Client: The target is a KTSC domain-containing protein.

Target sequence: MEDFGITLSINSRLIEATVHPHIEGETTYYDVTTDDFSISIYKETMYTWAAMDDAGFSAEEIQTIGEQLNDY

Starting antibody Fv: VH: EVQLVESGGGLVQPGRSLRLSCTASGFPFDMARIDWVRQAPGKGLEWVAEIGNQFNGYHTEYAESVKGRFTISRDDSKSIVYLQMNSLRTEDTALYYCTRMVFRRHKGIKYKLLAVWGKGTTVTVSS VL: DIQMTQSPSSVSASVGDRVTITCRASQSIGTKLNWYQQKPGKAPKLLIYKASILHSGVPSRFSGSGSGTDFTLTISSLQPEDFASYFCQQENQYPLTFGGGTKVEME

Structure prediction before any mutation:
Amino acid sequence: MEDFGITLSINSRLIEATVHPHIEGETTYYDVTTDDFSISIYKETMYTWAAMDDAGFSAEEIQTIGEQLNDY
Amino acid sequence: EVQLVESGGGLVQPGRSLRLSCTASGFPFDMARIDWVRQAPGKGLEWVAEIGNQFNGYHTEYAESVKGRFTISRDDSKSIVYLQMNSLRTEDTALYYCTRMVFRRHKGIKYKLLAVWGKGTTVTVSS
Amino acid sequence: DIQMTQSPSSVSASVGDRVTITCRASQSIGTKLNWYQQKPGKAPKLLIYKASILHSGVPSRFSGSGSGTDFTLTISSLQPEDFASYFCQQENQYPLTFGGGTKVEME
């Protein structure tokens, strides 16, 4: 799967990130990397996002980041 | 323009204290991780301390040689990182750099690199 | 702590020469090794991360290789601006540690 760029909104800041999607078993993981953090997240259900590697973000923050990926 | 500017160096006697400042601009400071690295005259580089951001609870790490004597802290509203240096010794004499740590990820593995460096501030500890 | 040992401590070379610098870790660090350049009177500058990936703006005459414990930095054709000190640094675990440095100087 190809990497893509995205502009994320985090704490009312626009942040450029690179997203690397990869499949492990039946789950697609999204590695979201910026200069300042790198997380690995996946859709836990049709409506919820969870993290394999949350880099200290709360569950609510992970959900908000994941929802921005839905638009891509 | 990304910048880090250190200040607060000087000449102090052993046993005294000094506080260094690192002022940052040109990037989202409140999300950055900041390190201090020092270089004794004519010597190599020595990592000193790191402070994380709000998302990792402002986690700190210290070199063993400074643990218990140095404290790294930050004020995100002013975009400043501090290094409080107590009980200074002659072996603390060095040029002190602040640096911005940057993350990269390749095939699921995180890599850390010190991508941006200030010009440094000189600390001399002498009788 | 992971000790990083660089060799040689210095090398005399001429413009156009191929220069190879080695770095050895006291235990395996995978590919979690960075290289920095420091010119006299200047701050260090990142050259390479992940043992072999060039940082943005670094000329292609620089290359890095290795994994585990043994790593090399190579300058394929030395330029006048490459006379400097070079440091390896592991980021596998805290404390972060640097090699002792290698000074590349004009013959």

Consultant: Every structure and binding effect discussed here is computed rather than measured.

Client: Numbering each chain sequentially, the first trial is heavy-chain M31N+A32Y+R105V. Met31 rests against target Ile15, Asp36 and Phe37, and Ala32 grazes that aspartate. Arg105 contacts target Asp31, hydrogen-bonds to Ser38 and forms a salt bridge with Asp53. Do these substitutions reduce affinity?

Consultant: Yes, they reduce predicted affinity. No reliable pose emerges, so the new contacts are unknown. Valine cannot reproduce arginine's polar side-chain bonds, though all three substitutions may contribute.

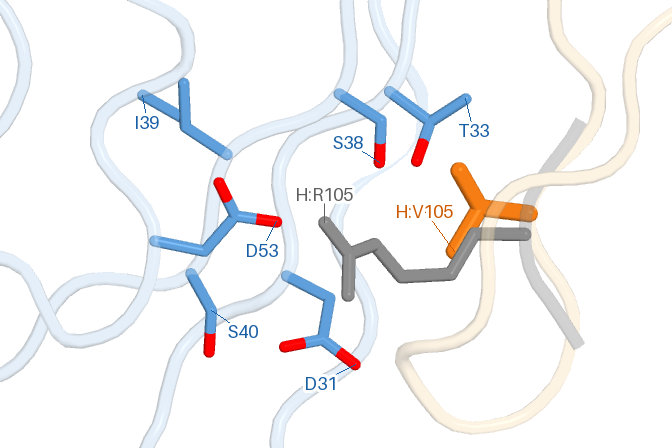
Heavy-chain R105V is overlaid on the earlier pose, with the old side chain gray, the new one orange, and target residues including Ser38 and Asp53 blue. Throughout, dashed lines are the polar contacts of just the one model drawn; the text goes by what most predictions agree on, which may be fewer bonds.

Client: Next is heavy-chain P28F+M31L+G57R. Pro28 lies against target Arg13, Met31 against target Ile15, Asp36 and Phe37, and Gly57 has no steady contact. Does this make a better binder?

Consultant: Yes, it is predicted to, and it becomes the best design so far. Phe28 covers target Arg13 and Ile15, Leu31 keeps target Ile15 and Asp36, and Arg57 brushes target Gly56. Heavy-chain Lys110 loses its hydrogen bond to the target Ser38 backbone. The new ring plausibly buries more nonpolar surface, but this trial doesn't isolate it.

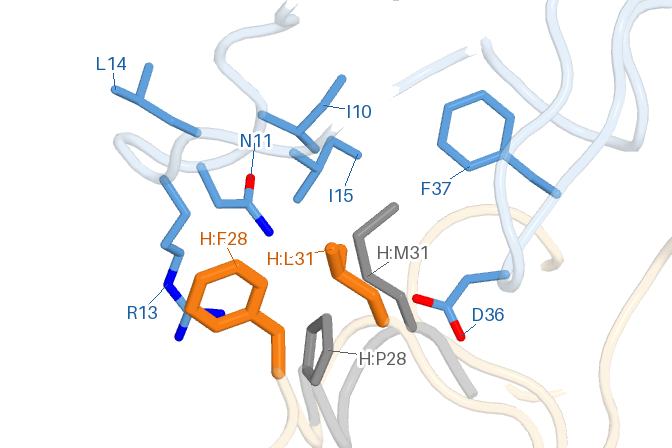
Heavy-chain M31L and P28F appear with target Arg13, Ile15, Asp36 and Phe37.

Client: On that design, heavy-chain R57W+R105N replaces one arginine grazing target Gly56 and another bonded to target Ser38 and Asp53. Does it lose or gain affinity?

Consultant: It loses a great deal of predicted affinity, and its placement is uncertain. Asparagine is short and neutral, so losing the salt bridge is a likely cost, although the tryptophan may also matter.

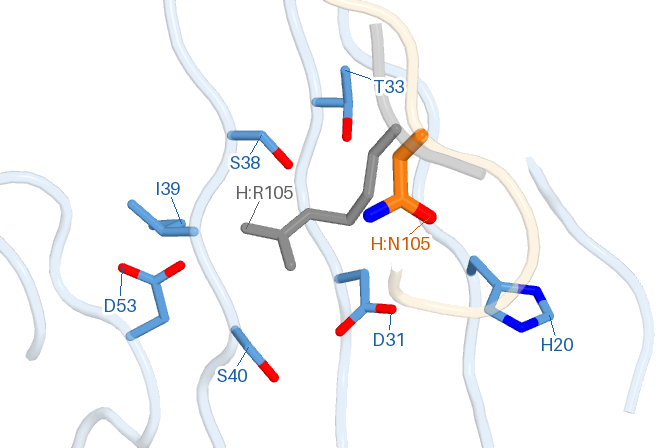
Heavy-chain R105N is shown with target Asp31, Ser38 and Asp53.

Client: Heavy-chain F28L+L31D changes the ring on target Arg13 and Ile15 and the leucine on target Ile15 and Asp36. Does it enhance binding?

Consultant: No, it reduces modelled binding, with no dependable pose. Leucine offers less surface than the ring, and the new aspartate would probably sit poorly between a hydrophobic residue and another acid.

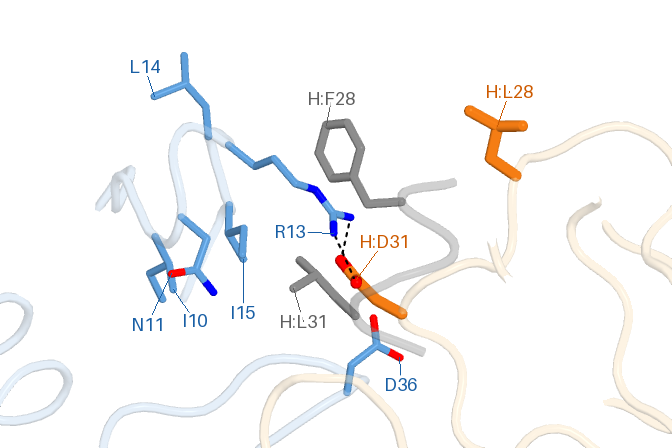
Heavy-chain L31D and F28L appear with target Arg13, Ile15 and Asp36.

Client: Consider heavy-chain F55V+R100L. Phe55 nestles against target Ile10, Phe57 and Glu61, while Arg100 forms salt bridges with target Asp35 and Asp36. Stronger or weaker?

Consultant: Much weaker, by prediction. The new contacts can't be trusted, but shrinking an aromatic contact and removing the partner of two acids could each be costly.

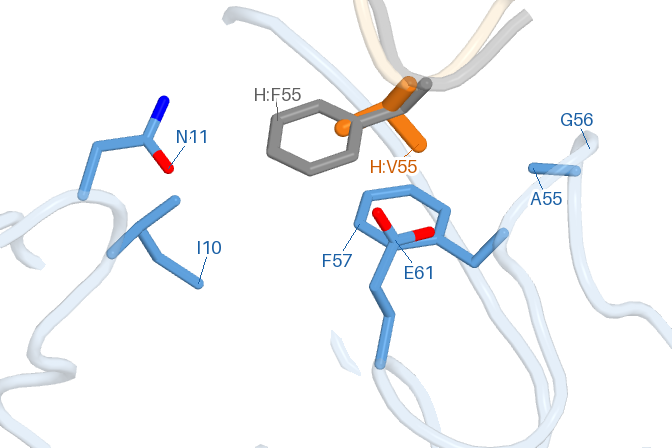
Heavy-chain F55V is overlaid on the earlier pose near target Ile10, Phe57 and Glu61.

Client: Heavy-chain L31Q+F55T+R105H alters the residues meeting target Ile15 and Asp36, the target's Phe57 patch, and target Ser38 and Asp53, respectively. Is that enhancing, neutral or detrimental?

Consultant: Strongly detrimental to computed affinity, with no settled pose. Two hydrophobic side chains turn polar, and histidine, shorter and mostly uncharged, is probably a poor stand-in for arginine.

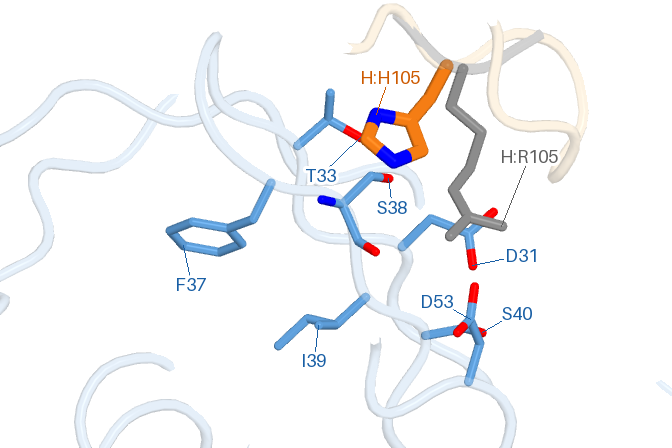
Heavy-chain R105H is overlaid on the earlier pose near target Asp31, Ser38 and Asp53.

Client: Take heavy-chain F28T+N53K. Phe28 covers target Arg13 and Ile15, and Asn53 just reaches target Asp36. Does this reduce affinity?

Consultant: Yes, predicted affinity falls sharply, and the geometry is unresolved. Lysine near an acid might look attractive, but it may not fit, and threonine offers much less surface than phenylalanine.

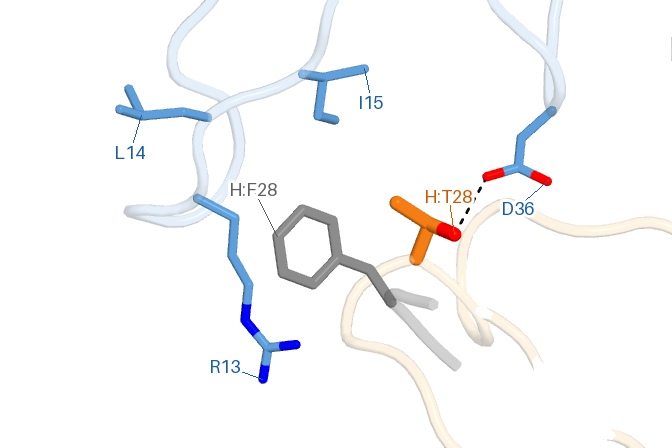
Heavy-chain F28T is shown with target Arg13 and Ile15.

Client: Heavy-chain F28P alone restores the starting proline in place of the ring on target Arg13 and Ile15. Is it a better binder?

Consultant: No, it is predicted to be a worse one. Pro28 only grazes target Arg13. Heavy-chain Leu31 picks up that arginine, heavy-chain Asn53 hydrogen-bonds to the target Asp36 backbone, and heavy-chain Phe55 trades target Glu61 for Phe37. These shifts apparently don't compensate for the ring, whose value this trial isolates.

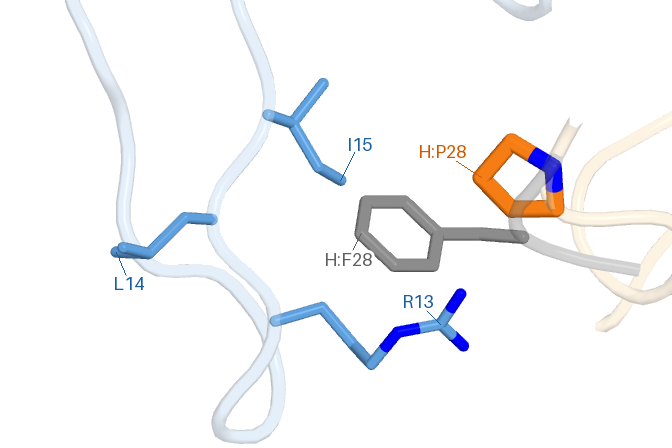
Heavy-chain F28P appears with target Arg13, Leu14 and Ile15.

Client: Now heavy-chain D30Y+F55Y+G108V. Asp30 forms a salt bridge with target Arg13, Phe55 meets target Ile10, Phe57 and Glu61, and Gly108 skims target Asp31. Is affinity lost or gained?

Consultant: Lost, by a wide predicted margin. Without a reliable pose, the missing charge pair, the added hydroxyl at heavy-chain 55 and a less flexible loop all remain possible causes.

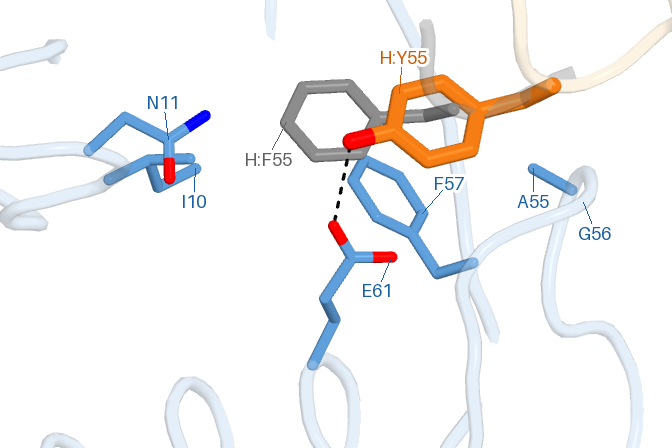
Heavy-chain F55Y is shown with target Ile10, Phe57 and Glu61.

Client: What about heavy-chain M101L + light-chain I53T? Met101 lightly touches target Asp35, and the light-chain isoleucine has no steady contact. Does the pair enhance binding?

Consultant: Yes, it enhances predicted binding, and both substitutions join the best design so far. Leu101 brushes target Asp35 and Asp36, while light-chain Thr53 still makes no steady contact. Heavy-chain Arg105 loses its packing against target Ser38 but keeps the hydrogen bonds. These contacts don't explain the gain.

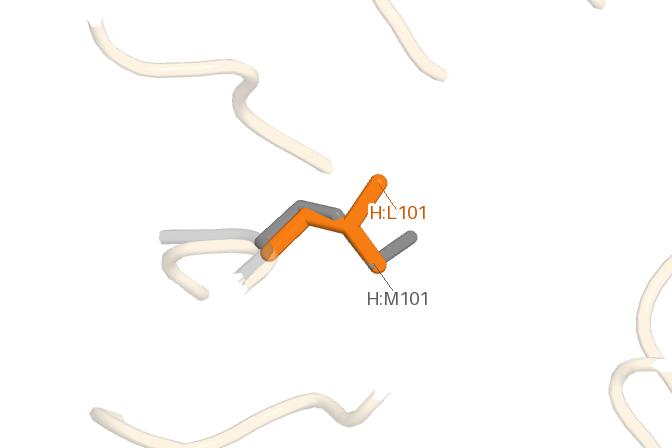
Heavy-chain M101L is shown with no target residue close enough to draw.

Client: Heavy-chain N53K+R100S replaces the asparagine grazing target Asp36 and the arginine paired with target Asp35 and Asp36. Stronger or weaker than that design?

Consultant: Far weaker in the predictions, with no trustworthy pose. Serine cannot make those salt bridges, and a positive charge placed elsewhere apparently doesn't replace them.

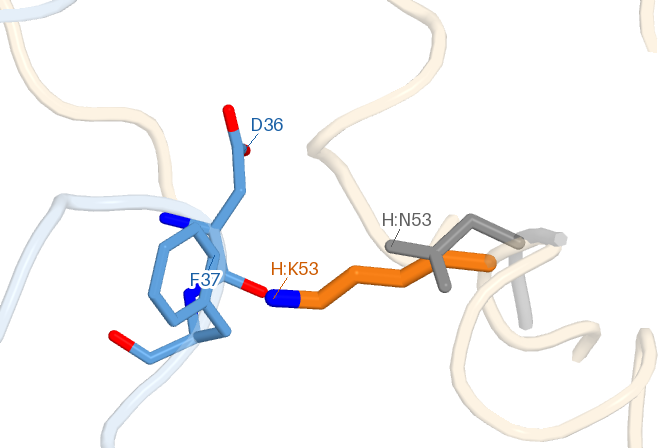
Heavy-chain N53K is overlaid on the earlier pose near target Asp36 and Phe37.

Client: Consider heavy-chain F28P+L31M+A32S. Phe28 contacts target Arg13 and Ile15, Leu31 contacts target Ile15 and Asp36, and Ala32 skims that aspartate. How would you classify the effect?

Consultant: Detrimental to expected affinity. Pro28 reaches only target Arg13, Met31 adds target Phe37, and Ser32 still skims target Asp36. Heavy-chain Arg33 gains a hydrogen bond to the target Ala55 backbone, and heavy-chain Phe55 and Arg105 gain packing against target Asn11 and Ser38, respectively. Losing the ring may outweigh these additions.

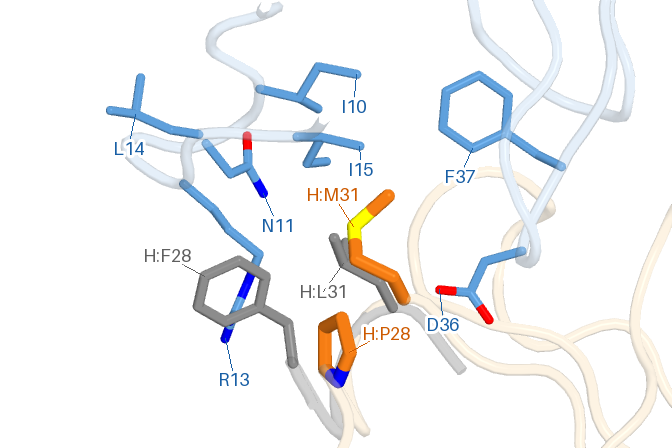
Heavy-chain L31M and F28P appear with target Arg13, Ile15, Asp36 and Phe37.

Client: Heavy-chain L31F+A32S+N53K changes the leucine on target Ile15 and Asp36, plus two residues grazing that aspartate. Does this reduce affinity?

Consultant: Yes, it greatly reduces computed affinity, and no clear pose emerges. Phenylalanine and lysine may crowd the space around target Asp36, but their effects can't be separated from the serine's.

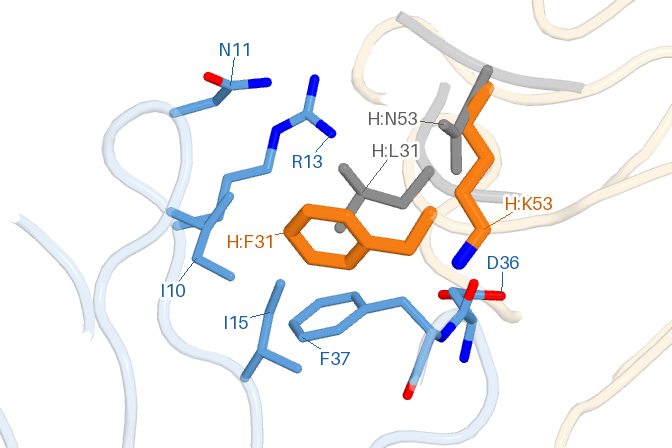
Heavy-chain L31F and N53K are overlaid on the earlier pose near target Ile15, Asp36 and Phe37.

Client: Next is heavy-chain L31N+R57D+V102H. Leu31 sits on target Ile15 and Asp36, Arg57 now forms a salt bridge with target Glu61, and Val102 rests on target Asp35. Does this make a better binder?

Consultant: No, a much worse one by prediction, with the pose in doubt. The new aspartate would probably repel target Glu61, and two nonpolar side chains become polar as well.

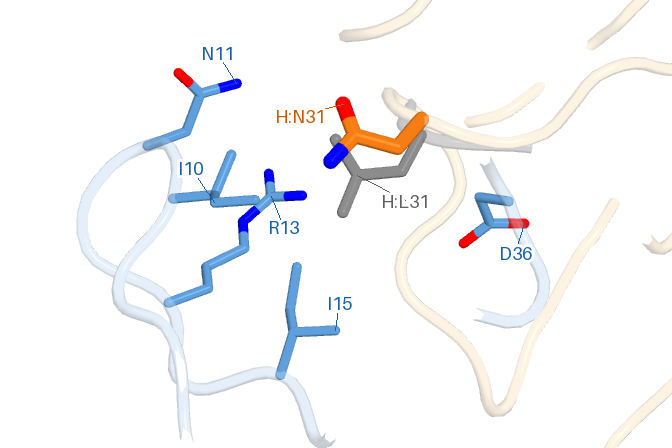
Heavy-chain L31N is overlaid on the earlier pose near target Ile15 and Asp36.

Client: Heavy-chain F28P comes up again, now on the updated design, replacing the ring on target Arg13 and Ile15. Does it lose or gain affinity?

Consultant: It loses predicted affinity. Pro28 hardly reaches target Arg13, heavy-chain Leu31 picks up that arginine, and heavy-chain Phe55 again swaps target Glu61 for Phe37. Proline seems too small to cover this patch.

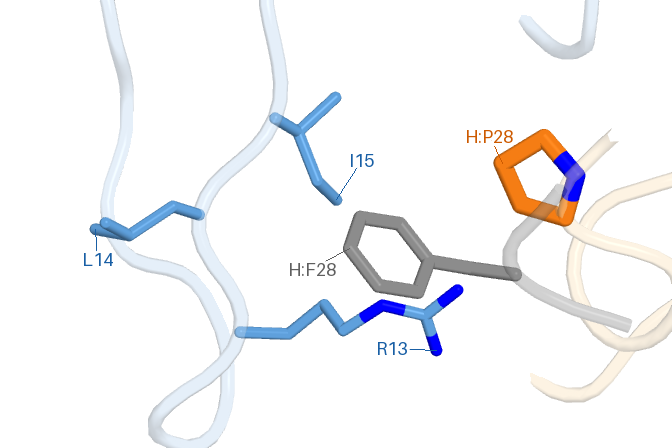
Heavy-chain F28P is shown with target Arg13, Leu14 and Ile15.

Client: Take heavy-chain L31M+N56Y + light-chain T53I. Leu31 meets target Ile15 and Asp36, Asn56 brushes target Ala55, and light-chain Thr53 has no lasting contact. Does this enhance binding?

Consultant: No, it reduces modelled binding. Met31 keeps both partners, Tyr56 settles against target Ala55, and light-chain Ile53 gains no steady partner. The contacts don't account for the loss, though two of these substitutions reverse parts of earlier improvements.

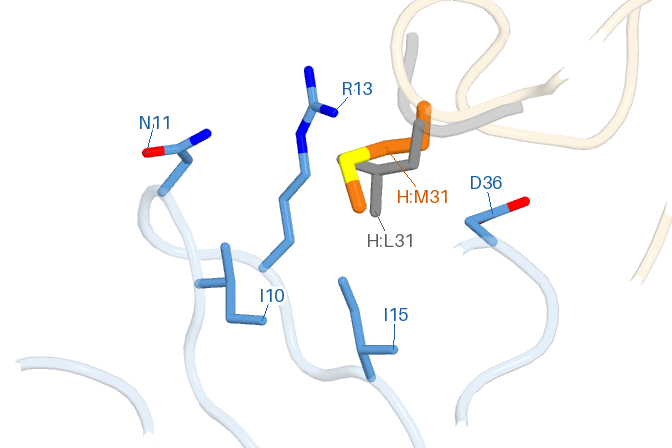
Heavy-chain L31M appears with target Ile15 and Asp36.

Client: Heavy-chain F28W+A32K+F55N replaces the ring on target Arg13 and Ile15, the alanine skimming target Asp36, and the ring on target Ile10, Phe57 and Glu61. Stronger or weaker?

Consultant: It is expected to be far weaker, and its placement is unreliable. Asparagine probably cannot match the ring's hydrophobic packing, while tryptophan and lysine may be too bulky.

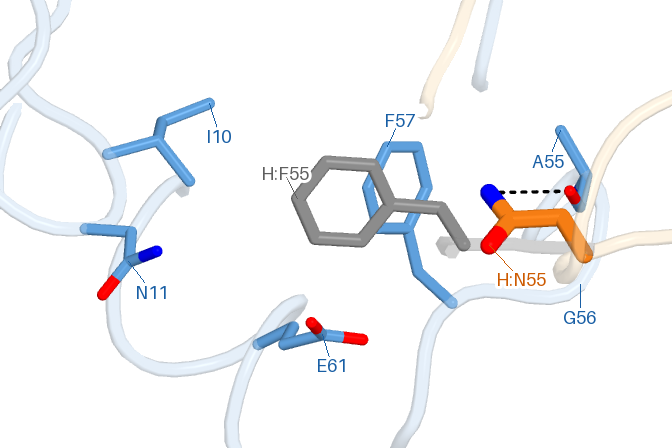
Heavy-chain F55N is shown with target Ile10, Phe57 and Glu61.

Client: Heavy-chain R33F replaces an arginine that lightly touches target Asp36 and Ala55. Enhancing, neutral or detrimental?

Consultant: Strongly enhancing in the predictions, making this the best design so far. Phe33 only grazes target Asp36, so direct contacts don't explain the gain. The ring might support the neighbouring binding loops, but that is conjecture.

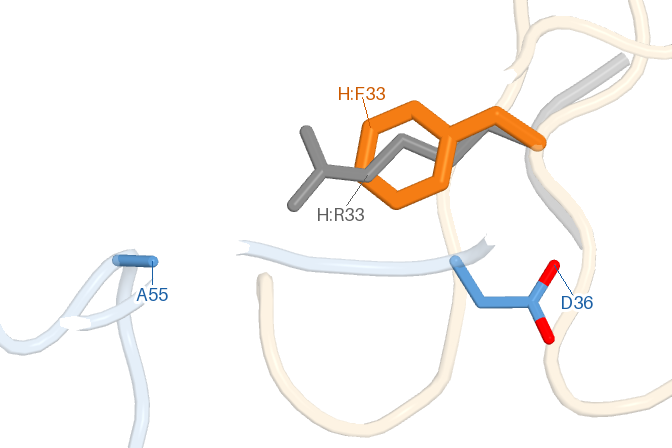
Heavy-chain R33F appears with target Asp36 and Ala55.

Client: Which design is best overall?

Consultant: That one, carrying heavy-chain P28F+M31L+R33F+G57R+M101L + light-chain I53T. It is predicted to bind far better than the start, with a confidently modelled interface.

Final antibody Fv: VH: EVQLVESGGGLVQPGRSLRLSCTASGFFFDLAFIDWVRQAPGKGLEWVAEIGNQFNRYHTEYAESVKGRFTISRDDSKSIVYLQMNSLRTEDTALYYCTRLVFRRHKGIKYKLLAVWGKGTTVTVSS VL: DIQMTQSPSSVSASVGDRVTITCRASQSIGTKLNWYQQKPGKAPKLLIYKASTLHSGVPSRFSGSGSGTDFTLTISSLQPEDFASYFCQQENQYPLTFGGGTKVEME

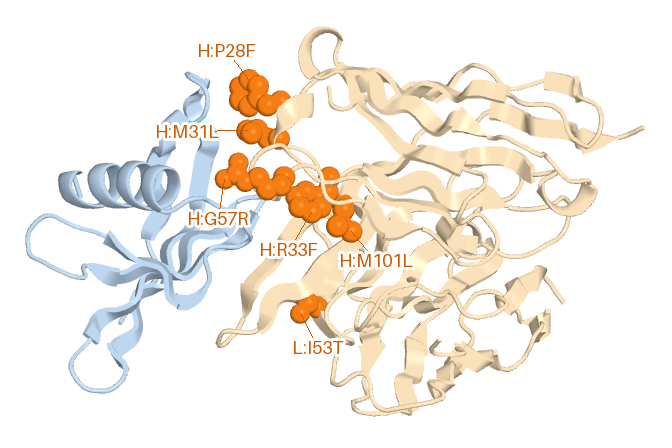
The whole final complex shows the target pale blue, the binder pale orange, and side chains that differ from the start as orange spheres.

Client: What does this target want from a binder?

Consultant: The predictions favor a heavy chain that meets the target's acids with long, positive side chains. Heavy-chain Arg100 pairs with target Asp35 and Asp36, Arg104 with target Asp35, Arg105 and Lys110 with target Asp53, and Arg57 with target Glu61. Heavy-chain Asp30 supplies the opposite pairing, with target Arg13.

They also favor well-fitted hydrophobic residues: heavy-chain Phe28 and Leu31 around target Ile15, Phe55 against target Ile10 and Phe57, and Val102 and Phe103 by target Asp35. Phenylalanine is preferred to arginine at heavy-chain 33 despite making little contact.

On the heavy chain, the predictions argue against replacing Phe28, Phe55, Arg100 or Arg105, making position 31 polar, or putting lysine at 53. Only positions 28 and 33 are tested alone, so the other warnings rest on combined substitutions.